# Reshaping a nanobody against TerB

The starting design is a 118-residue nanobody lying across a mostly helical surface of the tellurite resistance protein TerB from Pleomorphomonadaceae. All structures here are modeled, and every binding effect is a prediction, not a measurement.

TerB sequence: MKTPLTVHEALIYAMVTTSAADHRMKPAEFAKLRALVDLLPVFSGFAGDTMTVANACIETLDRDHGLDTILEAIDLSLPAALKETAYALAVDIAAADVEVPQEELVFLQMMEDRFLIDKLVVAAIERSARIRFRRRPA

Starting nanobody: QVQLQESGGGLVQPGGSLRLSCIASGRRSGIVLMGWFRQVPGKERTFVSGITSSRDSTYYVNSVKGRFTISRDRAKNTVYLQMNSLKPEDTAVYYCAAINRREGKTYWGQGTQVTVSS

Folding the sequences together gives this model.
Amino acid sequence: MKTPLTVHEALIYAMVTTSAADHRMKPAEFAKLRALVDLLPVFSGFAGDTMTVANACIETLDRDHGLDTILEAIDLSLPAALKETAYALAVDIAAADVEVPQEELVFLQMMEDRFLIDKLVVAAIERSARIRFRRRPA
Amino acid sequence: QVQLQESGGGLVQPGGSLRLSCIASGRRSGIVLMGWFRQVPGKERTFVSGITSSRDSTYYVNSVKGRFTISRDRAKNTVYLQMNSLKPEDTAVYYCAAINRREGKTYWGQGTQVTVSS
Repeated sequence: MKTPLTVHEALIYAMVTTSAADHRMKPAEFAKLRALVDLLPVFSGFAGDTMTVANACIETLDRDHGLDTILEAIDLSLPAALKETAYALAVDIAAADVEVPQEELVFLQMMEDRFLIDKLVVAAIERSARIRFRRRPA
Repeated sequence: QVQLQESGGGLVQPGGSLRLSCIASGRRSGIVLMGWFRQVPGKERTFVSGITSSRDSTYYVNSVKGRFTISRDRAKNTVYLQMNSLKPEDTAVYYCAAINRREGKTYWGQGTQVTVSS
């Protein structure tokens, strides 16, 4: 199946795929995904149901070849500038946890590599997330 | 419950080569990616390279692209990391990893030391 994702669906897929889950996103991660979809201008005009899109992503991930299929679909569906956006959103989802699981870090690296994101852009996105999600000092 | 056994580490001069092997045994269902991480004392374990279970798509951190090659022999349940043009900065303990997305868990080998020194 190579039905192209919409831009909105591809961005949601990037966020869903980043999360670690027993076939589901954790409630906090989904809440953050919903908040980003509701807030960010890139999602303006999105009329679909975020949960339905997230569930479609999870179902695809559960199939044989699922991870390869999802990464290919996102790569084919986004223009270059929005691949950086997808990475930034994935980083924000990963930062929702106190400790980021290793599988989430691997997925972020796979996105960087496959999407050919400039390493300075990656560093900037990661630094910004570290600054914005900093907890108050003790 | 996959079990991972690394081999192939050692001491090598700058510019040299090593080939790491990781044999997977036990239950392998749900593994979507196998690969390698490395850890320098006092630092976090970091991703080096991975190969997907389904299409053998390969991924590398930028610092090793063009020098390291990951590959798989499915008949032997073995993943290889060919490391060429080694630099002192590559010195680390290298861990084989298998990521199971269904379980949300990463399985680790015992690690093998790679030392690049004059």

Numbering is sequential along each chain, not an antibody scheme. The nanobody's CDR2 gathers around TerB D68, while its CDR1 rests on TerB L67, V106 and M110. Its framework follows the target from Q102 to D113, and CDR3 reaches TerB T17, S19, E103 and V106.

## 1. R55→Y/E103→I

In CDR2, R55 lies against TerB D68, hydrogen-bonds to T69 and forms a salt bridge with E72. The nanobody's E103, in CDR3, only grazes TerB D22. In predicted binding, the pair improves on the start and becomes the working design.

Y55 rests against TerB H65 and D68, keeping a backbone hydrogen bond to D68, while I103 finds no steady partner. Aromatic packing may outweigh the lost salt bridge, but neighboring contacts also shift and neither replacement is isolated.

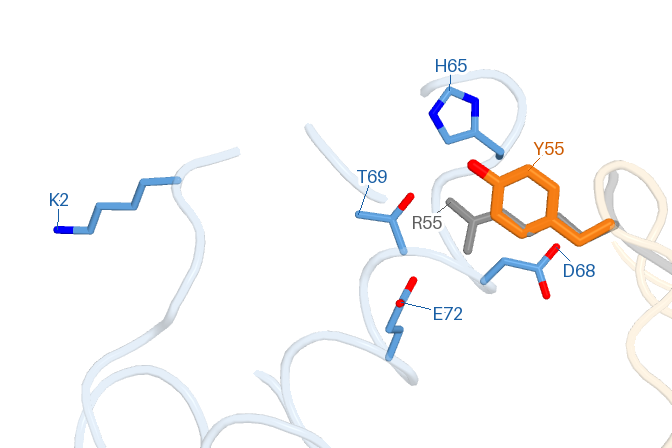
R55→Y, with the old side chain gray, the new one orange, and TerB H65, D68, T69 and E72 blue. These views use one predicted model apiece and draw its polar contacts as dashes; a bond that most other predictions lack is treated as absent in the text.

## 2. L33→K/S57→K

L33 in CDR1 touches TerB M110, and S57 in CDR2 hydrogen-bonds to TerB D68. This variant's modeled binding is far weaker than the working design's.

No reliable pose emerges. Burying a charge against methionine could be costly, as could crowding D68.

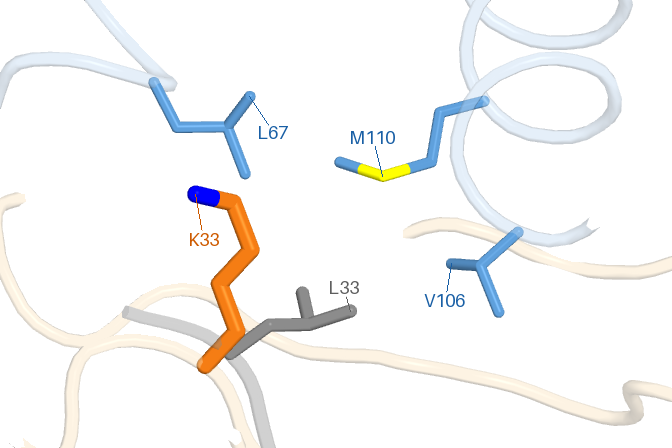
L33→K laid onto the earlier pose, near TerB L67, V106 and M110.

## 3. T52→S/Y55→S

Both CDR2 residues lean on TerB D68, and Y55 also covers TerB H65. The prediction for the two serines: a worse binder.

Each hydrogen-bonds to D68, but their packing is gone and nanobody S57 loses its own bond there. Hydrogen bonds alone seem a poor substitute for buried surface.

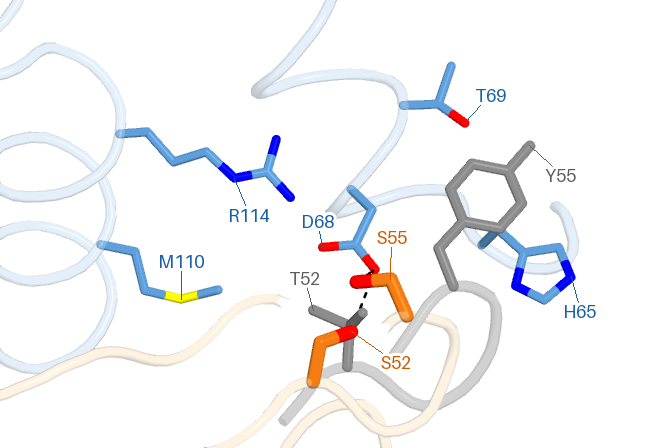
T52→S/Y55→S beside TerB H65, D68, T69, M110 and R114.

## 4. S54→R

S54 in CDR2 sits against TerB H65 and hydrogen-bonds to the backbone of D64. With arginine here, affinity is expected to fall sharply.

The nanobody has no dependable placement, so contacts cannot explain the loss. This turn may simply lack room for a long side chain.

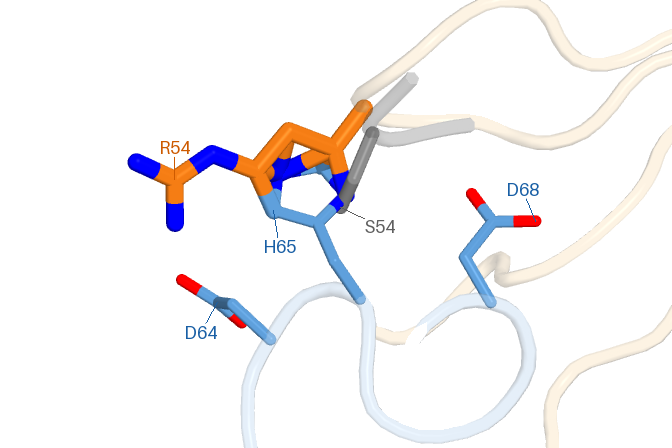
S54→R beside TerB D64, H65 and D68.

## 5. Y55→D

Y55 spreads its ring over TerB H65 and D68. Introduced into the working design, aspartate produces a large loss in computed binding.

The pose becomes uncertain. Plausibly, the replacement both removes packing and sets a negative charge beside the target's D68.

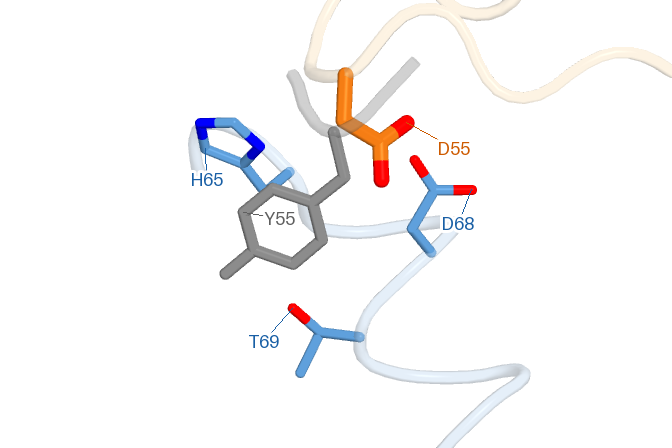
Y55→D beside TerB H65, D68 and T69.

## 6. R101→K

In CDR3, R101 now touches TerB L61 and forms a salt bridge with D62. For predicted binding, lysine is a step backward.

K101 turns to the backbone of TerB T17, T18 and A20. The charge is conserved, but these hydrogen bonds apparently do not make up for arginine's contacts.

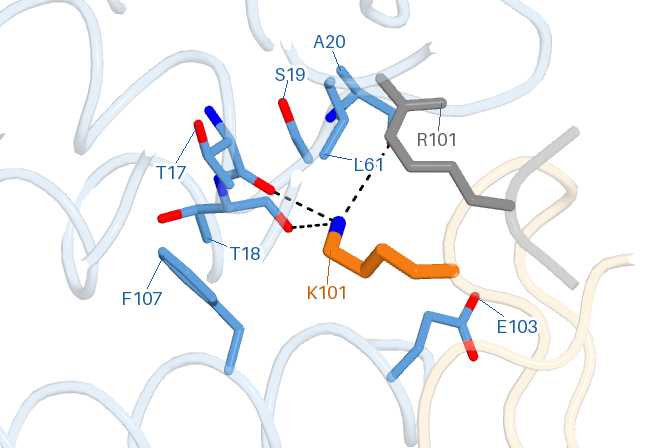
R101→K among TerB T17, T18, A20 and L61.

## 7. S54→N

S54, tucked against TerB D64 and H65, becomes the modestly larger asparagine. Binding is modeled as much weaker than in the working design.

N54 still touches H65, but the bond to D64 disappears, as does the one from nanobody Y55's backbone to D68. Together with the arginine result, this suggests a tight size limit.

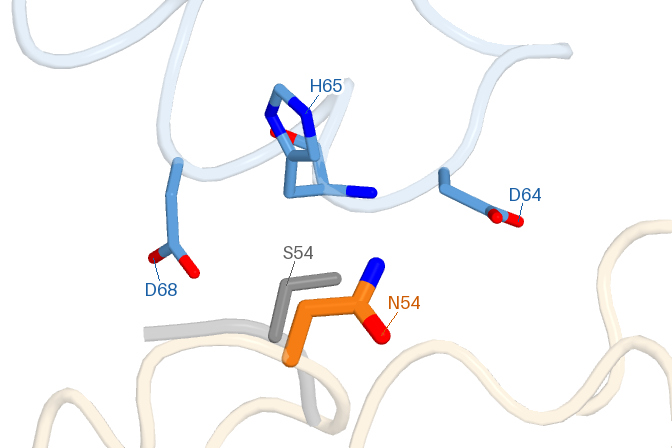
S54→N beside TerB D64, H65 and D68.

## 8. Y59→D

At the end of CDR2, Y59 lies across TerB M110, D113 and R114, hydrogen-bonding to the last. The computed result: a far worse binder.

No convincing arrangement is found. Aspartate probably forfeits the ring's broad contact and may be repelled by the target's D113.

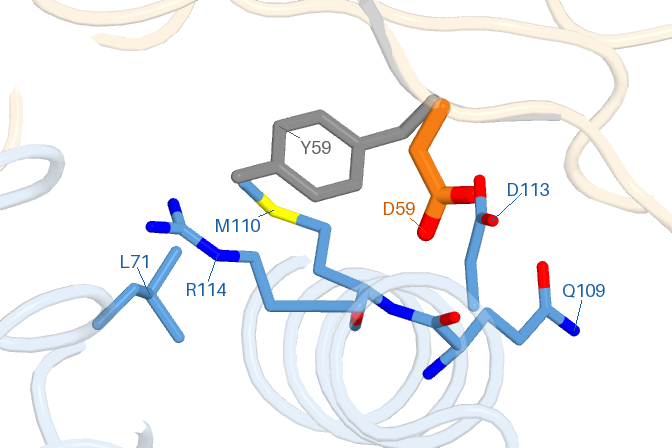
Y59→D laid onto the earlier pose, near TerB M110, D113 and R114.

## 9. R101→F

R101, which contacts TerB L61 and D62, is exchanged for an uncharged ring. With this replacement, affinity is expected to increase, and F101 joins the working design.

The ring settles against TerB A21, L67 and E103, although nanobody I99 loses its contact with that glutamate. Covering this partly hydrophobic patch seems worth more than the polar contacts of arginine or lysine.

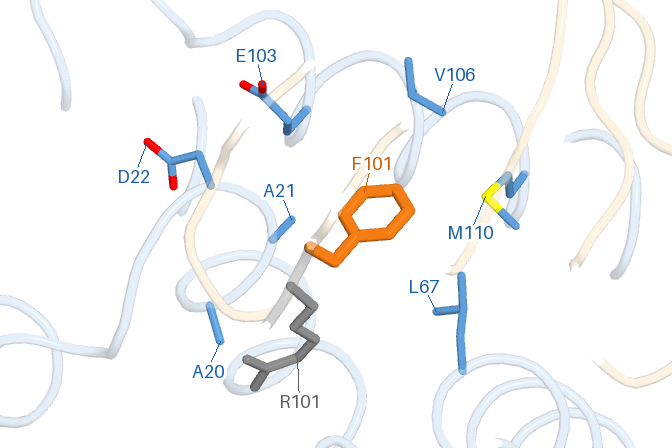
R101→F among TerB A21, L67, E103 and V106.

## 10. R102→K/G104→S

In CDR3, R102 rests on TerB D62, and G104 shares a backbone hydrogen bond with TerB D22. Together the replacements produce essentially no net change in predicted binding and are not kept.

K102 contacts TerB H23 and D62 and takes over the backbone bond to D22, while S104 bonds to TerB E103. The exchanges appear to balance.

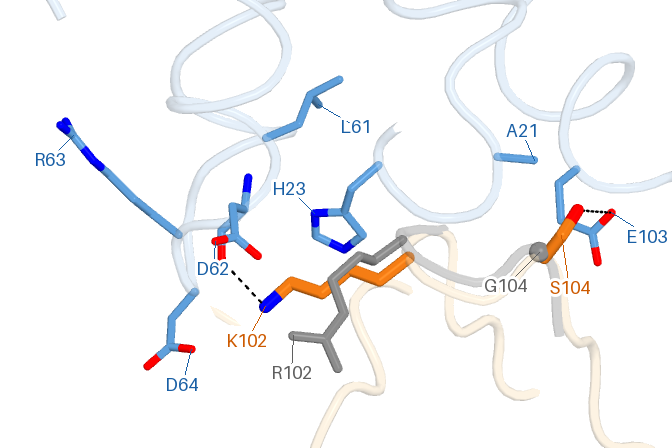
R102→K/G104→S near TerB H23, D62 and E103.

## 11. T52→A/F101→K

T52 hydrogen-bonds to TerB D68, and F101 covers TerB A21, L67 and E103. In modeled binding, this pair is a long step backward.

There is no trustworthy pose to inspect. Alanine removes a hydroxyl and lysine puts charge on a partly nonpolar patch; either or both could be responsible.

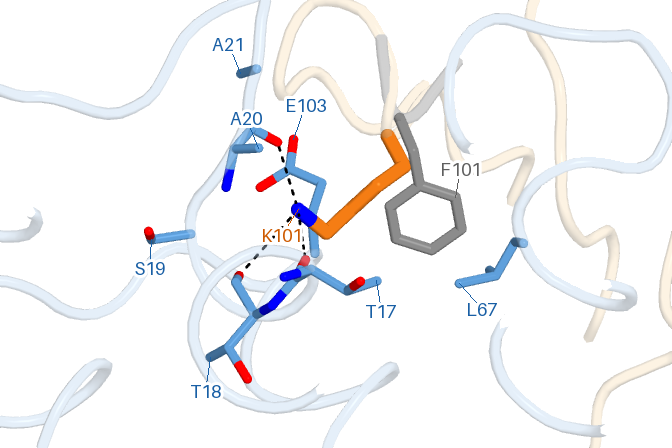
F101→K near TerB T17, A21, L67 and E103.

## 12. L33→F/T52→Y/F101→H/G104→Y

These residues respectively meet TerB M110, D68, the patch around L67, and the backbone of D22. The variant's predicted binding is far weaker than the working design's.

Its placement is unresolved. Three enlarged side chains may overcrowd the interface, and histidine is more polar than phenylalanine, but no single cause can be assigned.

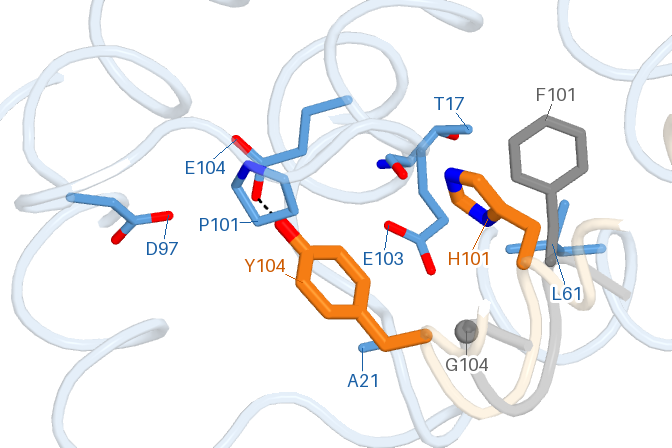
F101→H/G104→Y near TerB A21, L61, P101 and E103.

## 13. R102→K

R102, lying against TerB D62, is now replaced alone. The prediction: no appreciable change in binding, so arginine stays.

K102 keeps that contact and hydrogen-bonds to the backbone of D62. Either long, basic side chain seems adequate.

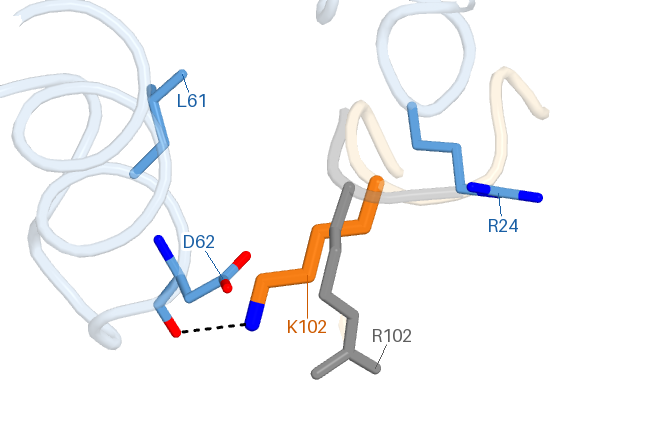
R102→K beside TerB R24, L61 and D62.

## 14. M34→L/S54→G/Y55→W/I99→L

M34 in CDR1 has no steady target contact. S54 meets TerB D64 and H65, Y55 covers TerB H65 and D68, and I99 in CDR3 touches TerB V106. With all four replaced, affinity is expected to rise, and this becomes the working design.

W55 hydrogen-bonds to TerB H65 and extends the packing to T69 and E72. G54 only brushes the target, L99 reaches TerB E103 as well as V106, and L34 remains uninvolved. A broader ring beside a more flexible turn is an attractive explanation, though the gain belongs to the set.

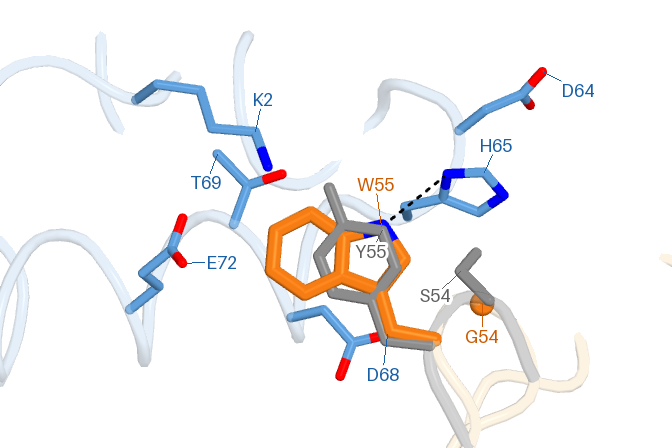
S54→G/Y55→W beside TerB D64, H65, D68, T69 and E72.

## 15. S57→T/R102→K

S57 hydrogen-bonds to TerB D68, while R102 now has a salt bridge to TerB D62 and a backbone bond to H23. The replacements leave computed binding about where it is and are not retained.

T57 preserves the bond to D68. K102 keeps only the packing on D62, suggesting that arginine's polar contacts add little.

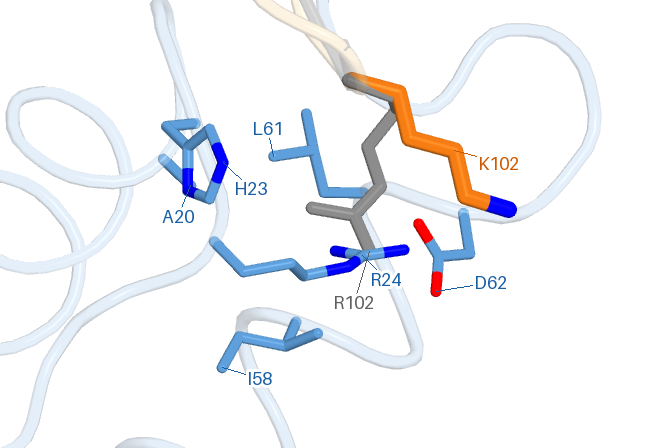
R102→K near TerB H23, R24, L61 and D62.

## 16. V32→D/G104→S

V32 in CDR1 rests on TerB L67, and G104 skims TerB A21, D22, H23 and E103. In predicted binding, the pair is neither a gain nor a loss, and the working design stands.

D32 and S104 make only glancing contacts. Meanwhile F101 trades TerB A21 for V106, and R102 gains contacts with TerB D22 and H23, which may compensate.

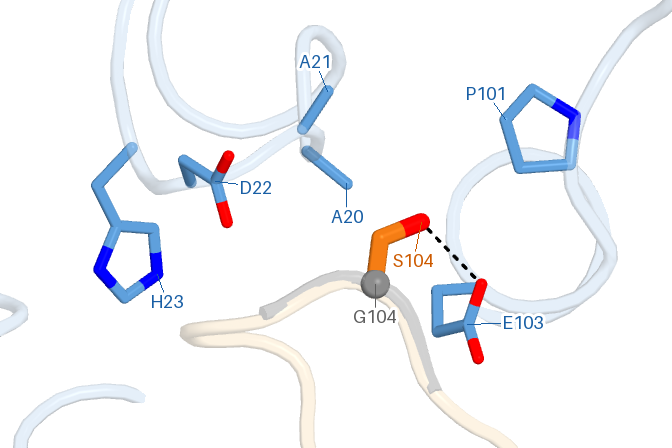
G104→S near TerB A21, D22, P101 and E103.

## The resulting design and what TerB favors

The best design overall is design 14, predicted to bind far better than the start. It carries M34→L/S54→G/R55→W/I99→L/R101→F/E103→I.

Final nanobody: QVQLQESGGGLVQPGGSLRLSCIASGRRSGIVLLGWFRQVPGKERTFVSGITSGWDSTYYVNSVKGRFTISRDRAKNTVYLQMNSLKPEDTAVYYCAALNFRIGKTYWGQGTQVTVSS

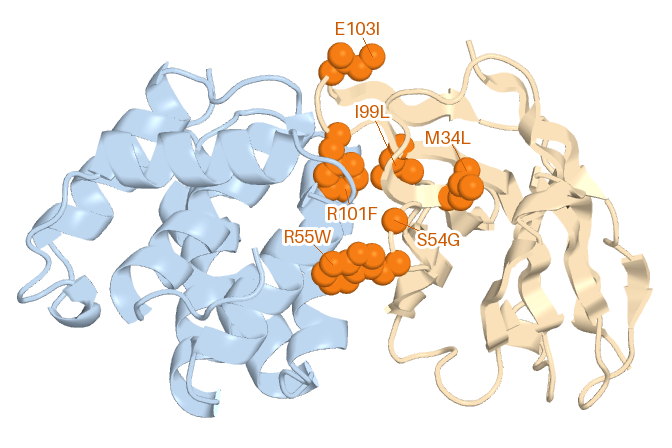
The whole final complex, with TerB pale blue, the nanobody pale orange, and side chains that differ from the start as orange spheres.

The predictions favor three aromatic contacts from the nanobody: a broad ring at 55 over TerB H65, D68, T69 and E72, tyrosine at 59 across TerB M110, D113 and R114, and phenylalanine at 101 against TerB A21, L67 and F107. Small hydroxyl-bearing residues at 52 and 57 hold TerB D68, and position 54 does best with glycine or serine.

Nanobody L33, F37, F47 and L99 supply hydrophobic packing around TerB V106 and M110, although the framework contacts go untested. Position 102 accepts arginine or lysine, and 104 tolerates serine.

The models disfavor aspartate at 55 or 59, lysine at 101 and larger residues at 54. On the less direct evidence of combined replacements, they also argue against lysines at 33 and 57 and added bulk at 33, 52 and 104. Acidic as this site is, the predictions favor well-fitted rings and compact hydrogen-bond donors over extra positive charge.